# Nanobody substitutions against an ImmA/IrrE family metallo-endopeptidase

Target, an ImmA/IrrE family metallo-endopeptidase from Bacillota: MGDVLGYYNSYKRIHFIHINNSISDSLQKFVCAHELGHAILHHDANTPFLKKNTFYSTEKIEAEANAFAVELLIPDEVVYEYKDTSVTINEVAEIYGVPKEVSHLKLINM

Starting nanobody (VHH): QVQLQESGGGLVQPGGSLRLSCAASGSSFSTLILGWYRQDPGKGRELVALINSNDKLLYAGSVKGRFTISRDNAKNTVYLEMSSLKPEDTAVYYCNADLIGPYGGRSRFWGQGTQVTVSS

Modelled complex:
């Protein structure tokens, strides 16, 4: 896979999520959630390979997959438990396996 | 299902140290997000420390530099080493395990708590 973290495709109505197994378990969890976002939201579309620079993507389908993954991995109740404390969303995201580059998406959708 | 049992609480003088332990039984200990929370009488439960499956740590600001969370996957146990204890650390301490399912389902497990009292 090289620098590819994962990708989603479909063939003959079977959906495939591909995860680079050489990355950390925590990052694999985020990659899986991101590609599951494609499987649910974009199942008939061609989706790009996920790379580290995709975390900054503003393309609609990638931003939606990133937002899906963030919502899946950091439920609202987790954020409320740390609200009004010295703990930041970036610190929470690191615990829950969400890259810091996309952690702000949790606060936008709350 | 995960079952949690805390131990190690007690009475200690200011400046003292305690080690809390939380033994877990059930499945998948090494994949859990584990933590310690505490609760004063009449107040809500507050975060103390978390550790995830990759040994990433998070501490509440009030305990940074004084408390250390760790875990031993071979013993299915999470620890809280507390030092430089202050009267304001007096609380019931609860062990927590947090499991996030693949579809966003969340299962949380709590122990029954162990009392820590810091008093001169």

The site is largely helical. The binder's CDR1 and CDR2 cover a hydrophobic patch formed by target Tyr82, Val87, Val92, Ile95 and Tyr96, while basic side chains from CDR2 and CDR3 pair with target Glu94 and Glu81. Numbering is sequential along each chain and follows no antibody scheme. All structures and changes in binding are predicted, not measured.

## p.Leu58Ile

With p.Leu58Ile in CDR2, predicted affinity is about unchanged. Leucine rests against target Val87, Glu91, Val92 and Ile95, and the similarly hydrophobic isoleucine reaches all but Val92. The starting design is kept.

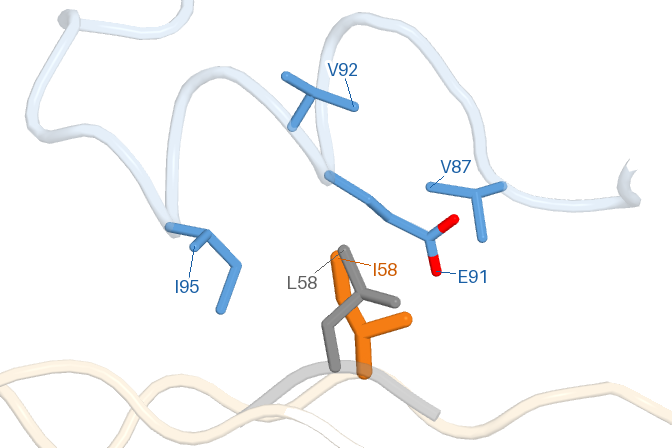
p.Leu58Ile, with the old side chain gray, the new one orange, and target Val87, Glu91, Val92 and Ile95 blue. Each close-up shows one of several predicted models, with close polar atoms joined by dashes; the text goes by what most predictions agree on, which may be fewer bonds.

## p.Asn54Ala

The CDR2 substitution p.Asn54Ala ranks level with the start and is set aside. Asparagine only grazes target Asp25 and Ser26, so little seems lost when alanine makes no lasting contact.

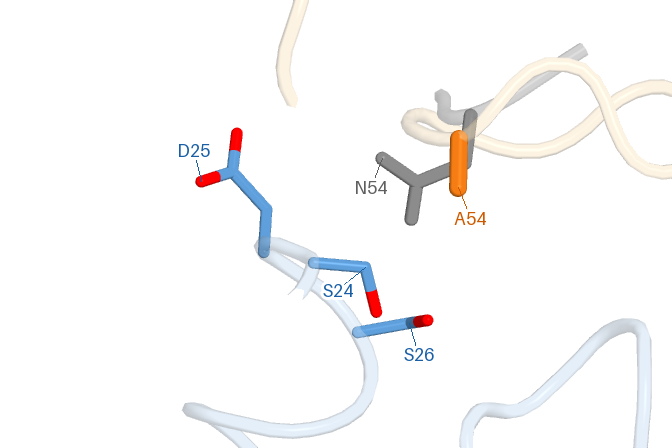
p.Asn54Ala near target Ser24, Asp25 and Ser26.

## p.Lys56Arg

The predicted effect of p.Lys56Arg in CDR2 is neutral. Both side chains are long and positive, and both lie along target Glu94 and form a salt bridge with it. Lysine stays.

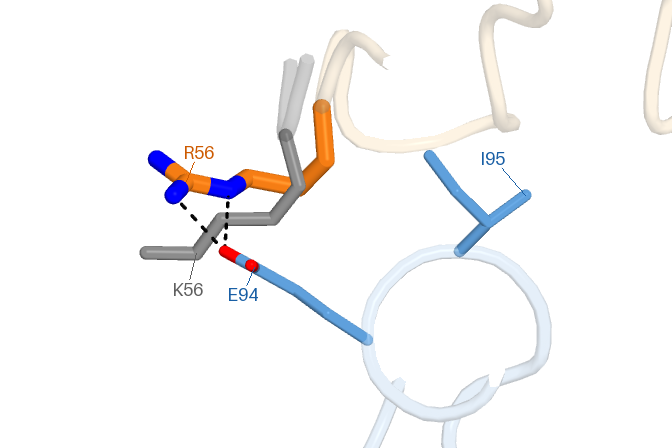
p.Lys56Arg beside target Glu94 and Ile95.

## p.Leu50Ile

A design with p.Leu50Ile in CDR2 is about as likely to bind as the start, by the model. Either isomer offers a nonpolar surface to target Tyr82 and Ile95. Leucine is retained.

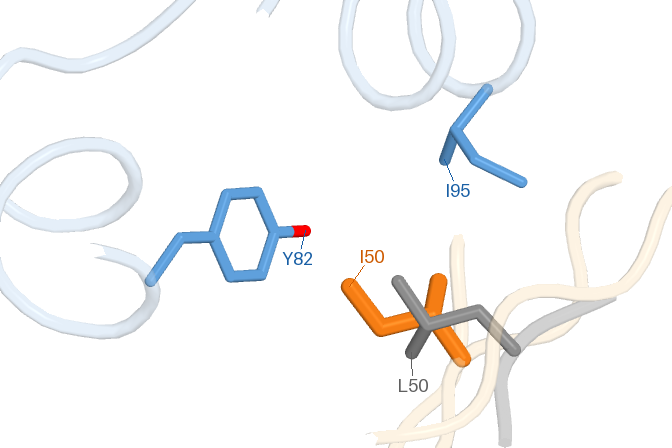
p.Leu50Ile with target Tyr82 and Ile95.

## p.Arg108Leu

With p.Arg108Leu in CDR3, predicted affinity decreases. Arginine forms a salt bridge with target Glu81, whereas the uncharged leucine only brushes target Glu77. The backbone of binder Gly61 also loses its hydrogen bond to target Ser86. The missing charge pair is the likely cost, and arginine stays.

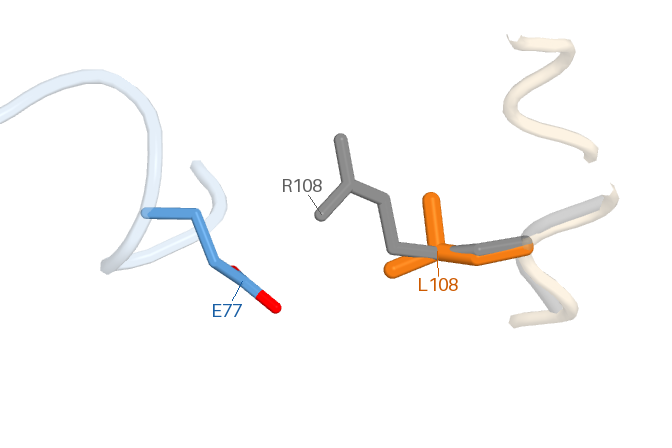
p.Arg108Leu near target Glu77, with the old binder laid onto the new pose.

## p.Leu58Asn

The p.Leu58Asn design ranks far lower than the start and is dropped. The model cannot place this binder reliably, so asparagine's contacts are unknown. Plausibly, a short polar amide is a poor partner for target Val87, Val92 and Ile95, since burying it there would leave its hydrogen-bonding groups unsatisfied.

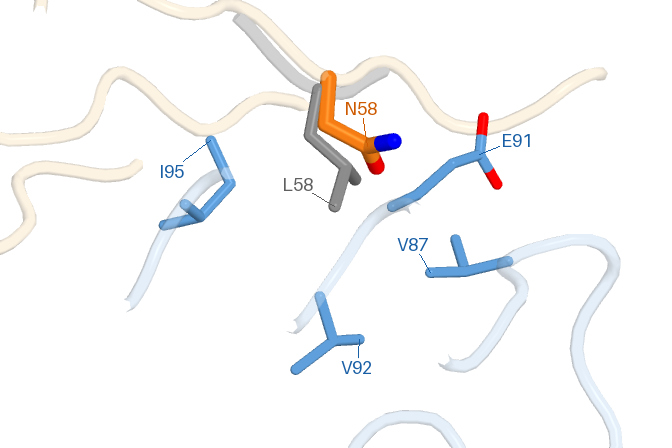
p.Leu58Asn laid onto the earlier design's pose, with target Val87, Glu91, Val92 and Ile95.

## p.Leu58Tyr

For p.Leu58Tyr, the predicted effect is neutral, so the start remains the best design so far. Tyrosine keeps target Val87 and Glu91, gives up Val92 and Ile95, and adds a hydrogen bond to target Ser86. Binder Gly61 again loses its bond to that serine, this time at no net cost.

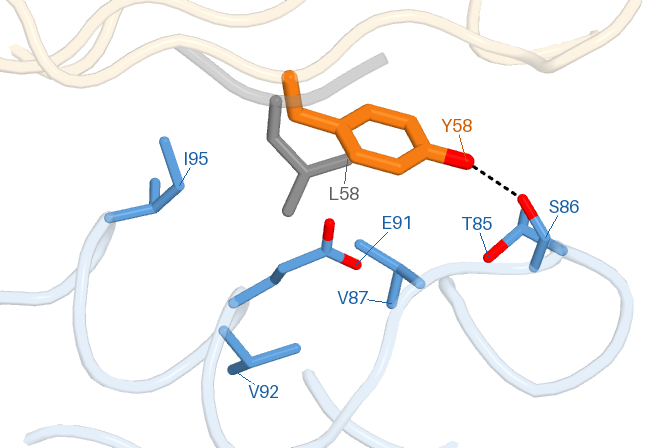
p.Leu58Tyr among target Ser86, Val87, Glu91, Val92 and Ile95.

## p.Gly105Pro

With p.Gly105Pro in CDR3, predicted affinity increases, and this becomes the best design so far. Neither glycine nor proline touches the target consistently here. Nearby, however, binder Pro102 now settles against target Lys29, Cys32 and Ala33, while binder Gly61 loses its bond to target Ser86. Glycine leaves a backbone flexible and proline restricts it, so the gain may come from holding the loop in a suitable shape. Pro105 is carried forward.

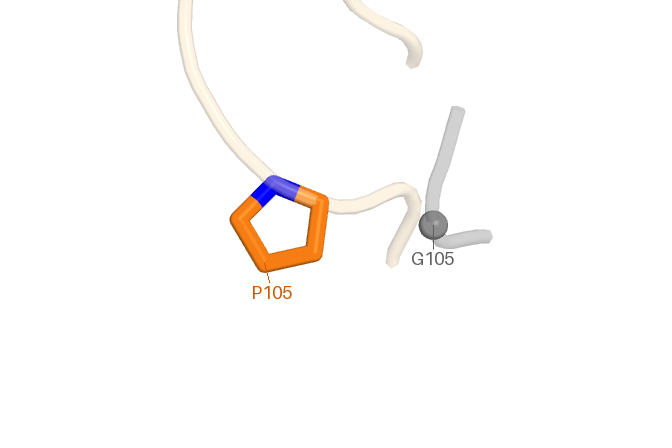
p.Gly105Pro, with no target residue close enough to draw.

## p.Leu58Ile with Pro105

On this background, p.Leu58Ile ranks alongside the best design so far and is not adopted. Both side chains meet target Val87, Glu91 and Ile95. Binder Asp98 loses its hydrogen bond to target Tyr96 without evident penalty.

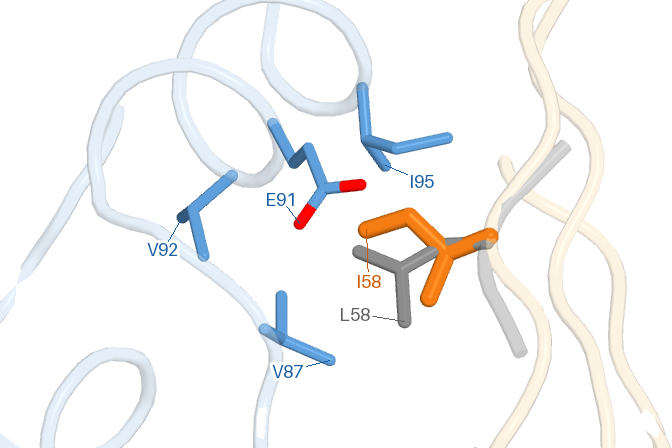
p.Leu58Ile with target Val87, Glu91, Val92 and Ile95.

## p.Tyr103Phe

The CDR3 substitution p.Tyr103Phe is expected neither to help nor to hurt. Tyrosine lies against target Lys29 and Cys32. Phenylalanine keeps only Cys32, and binder Pro102 also parts from Lys29. The hydroxyl appears dispensable, though tyrosine stays.

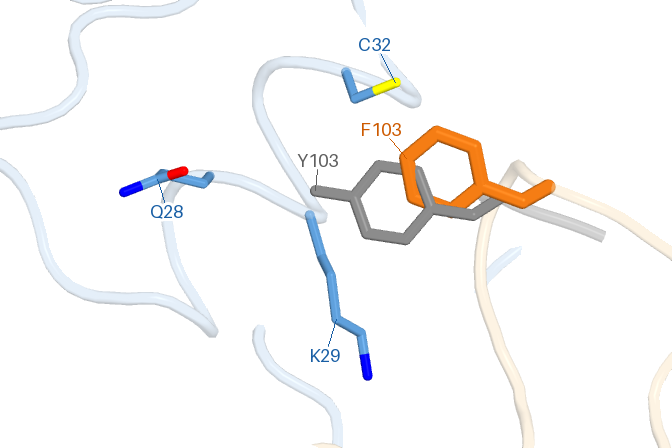
p.Tyr103Phe beside target Gln28, Lys29 and Cys32.

## p.Leu58Met

With p.Leu58Met, predicted affinity holds steady. Flexible, nonpolar methionine preserves the contacts with target Val87, Glu91 and Ile95 and extends to target Tyr82, while the bond from binder Asp98 to target Tyr96 disappears. Leucine is kept.

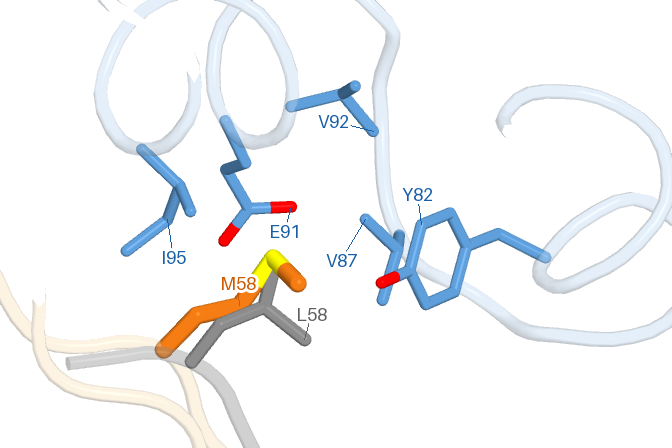
p.Leu58Met among target Tyr82, Val87, Glu91, Val92 and Ile95.

## p.Ile33Phe

A design with p.Ile33Phe in CDR1 is far less likely to bind, by the model, and is discarded. Both side chains contact target Ile95 and Tyr96, but CDR2 sits differently. Binder Asn52 loses its hydrogen bond to the target Glu94 backbone and its packing against Ile95, and binder Asn54 loses a bond to target Ser26. New contacts from binder Leu58 to target Tyr82, and between the backbones of binder Gly61 and target Thr85, do not compensate. The bulkier ring may push the neighboring loop out of place.

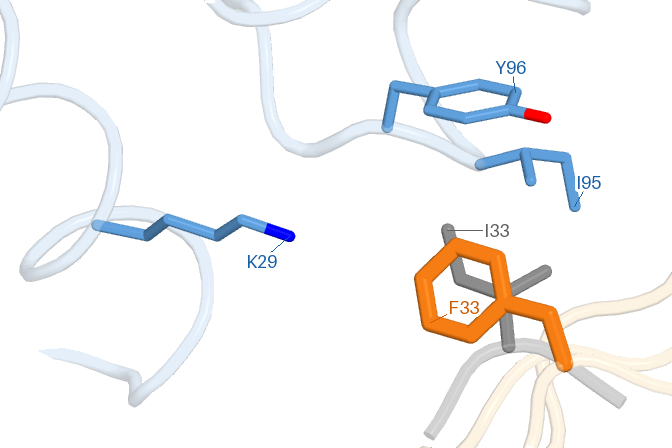
p.Ile33Phe with target Lys29, Ile95 and Tyr96.

## p.Asn52Ser

The predicted effect of p.Asn52Ser in CDR2 is neutral, and asparagine stays. The shorter serine still touches target Ile95 but lacks asparagine's hydrogen bonds to the backbone of target Glu94 and Ile95. Binder Leu58 meanwhile regains target Val92. These bonds seem expendable, so the lost Glu94 bond alone probably does not explain p.Ile33Phe.

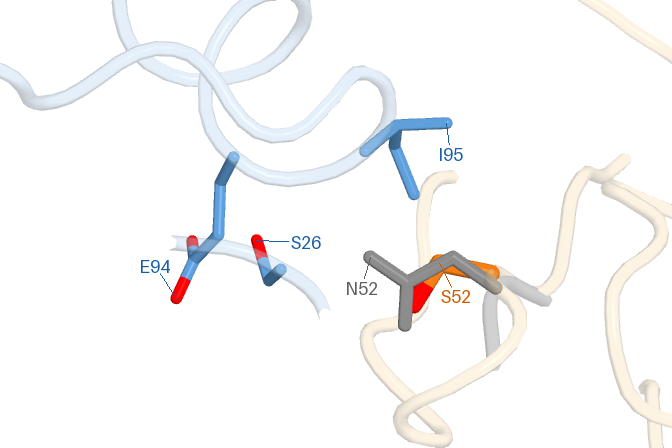
p.Asn52Ser near target Ser26, Glu94 and Ile95.

## p.Leu57Thr

In CDR2, p.Leu57Thr leaves the ranking about the same and is not kept. Leucine and the smaller, polar threonine both merely skim target Ile95, suggesting a peripheral position. Elsewhere, binder Asp98 loses its bond to target Tyr96.

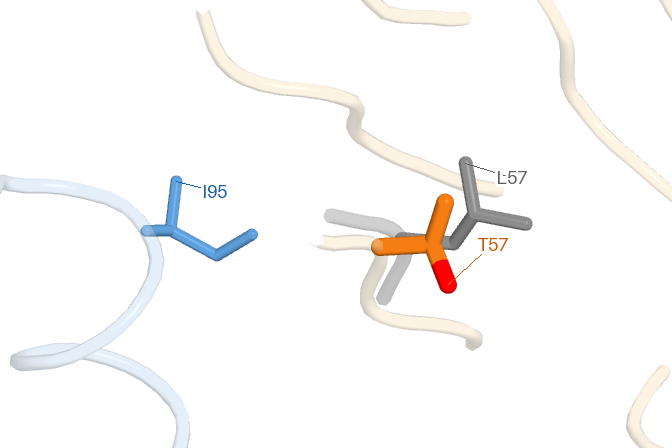
p.Leu57Thr next to target Ile95.

## p.Pro102Thr

With p.Pro102Thr in CDR3, predicted affinity is essentially unchanged, so proline stays. Of its partners, target Lys29, Cys32 and Ala33, threonine retains only Cys32. Binder Asn52 loses its bond to target Glu94, while in the binder framework Tyr37 gains contact with target Glu81 and Leu47 bonds to that residue's backbone. Either these changes offset one another or the Pro102 contacts contribute little.

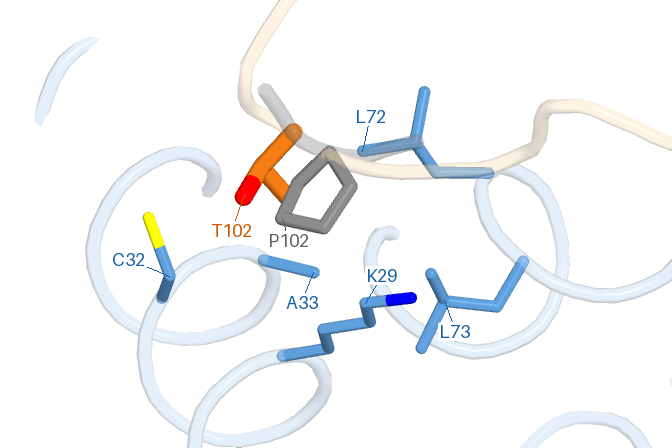
p.Pro102Thr with target Lys29, Cys32, Ala33, Leu72 and Leu73.

## p.Leu57Ile

The p.Leu57Ile design ranks level with the best design so far and is set aside. Isoleucine, like leucine, has only marginal contact with target Ile95. Its binder neighbor Leu58 picks up target Val92 to no apparent benefit.

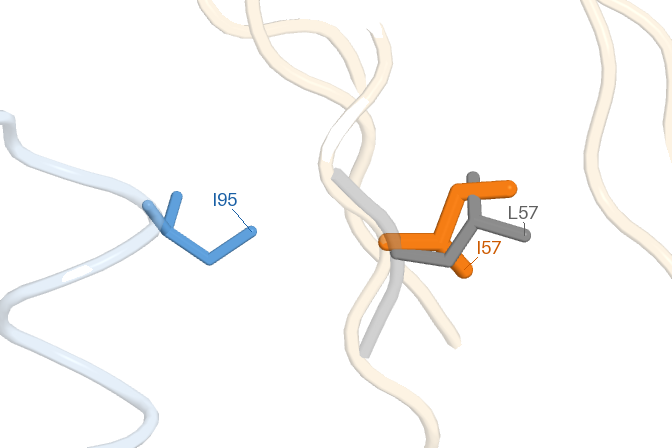
p.Leu57Ile next to target Ile95.

## p.Arg106Val

The CDR3 substitution p.Arg106Val is expected to help and is carried forward. In the Pro105 design, arginine forms a salt bridge with target Glu77, whereas valine nestles against target Leu73 and Pro75.

The pose also shifts and draws in the framework. Binder Tyr37 meets target Glu81, binder Glu46 meets target Thr85, and binder Leu47 makes a backbone hydrogen bond with Glu81. Binder Asn52 and Asn54 lose their bonds to target Glu94 and Ser26, respectively, and binder Ile100 leaves target Pro75. A compact hydrophobic side chain probably suits this nonpolar spot, but its contribution cannot be separated from that of the shift.

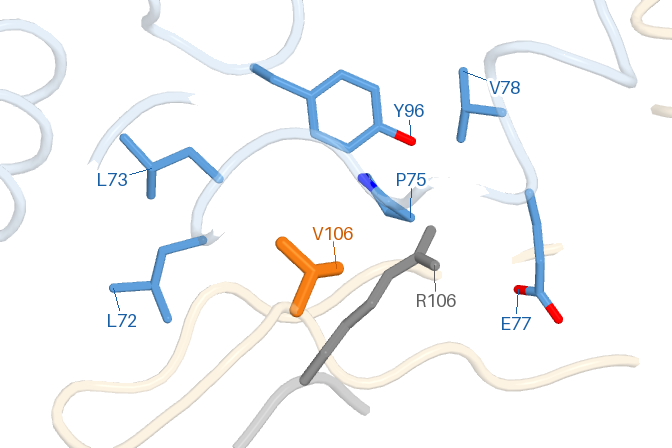
p.Arg106Val among target Leu72, Leu73, Pro75, Glu77, Val78 and Tyr96.

## The resulting design

The best design overall combines p.Gly105Pro and p.Arg106Val: QVQLQESGGGLVQPGGSLRLSCAASGSSFSTLILGWYRQDPGKGRELVALINSNDKLLYAGSVKGRFTISRDNAKNTVYLEMSSLKPEDTAVYYCNADLIGPYGPVSRFWGQGTQVTVSS

It ranks far higher than the start, and its interface is predicted with moderate confidence. In this complex, binder Pro105 also touches target Leu72.

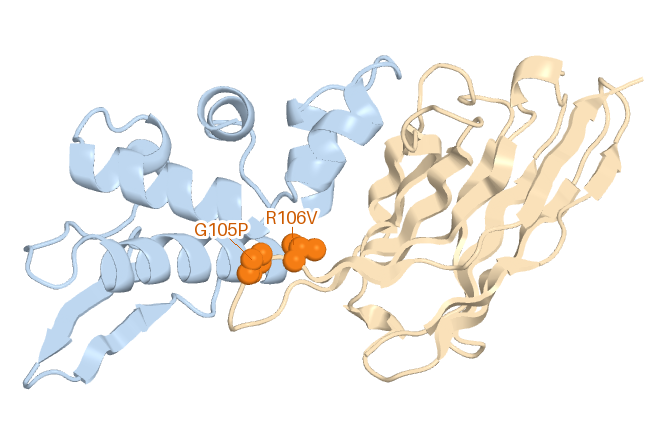
The whole final complex, with the target pale blue, the binder pale orange, and side chains that differ from the start as orange spheres.

## What this target wants from a binder

The predictions favor hydrophobic cover around target Ile95, supplied by binder Ile33, Leu50 and Leu58. Position 58 accepts leucine, isoleucine, methionine or tyrosine, which all offer a sizable nonpolar surface. Beside this patch, the favored design pairs binder Arg108 with target Glu81, and either lysine or arginine at binder position 56 can pair with target Glu94.

In CDR3, the predictions favor proline at 105, probably for loop shape, and a small hydrophobic valine at 106 facing target Leu73 and Pro75. Binder positions 52, 54, 57, 102 and 103 tolerate the substitutions tried but gain nothing from them. The choices to avoid, by the model, are a bulky phenylalanine at 33, a small polar asparagine at 58, and leucine in place of the positive charge at 108.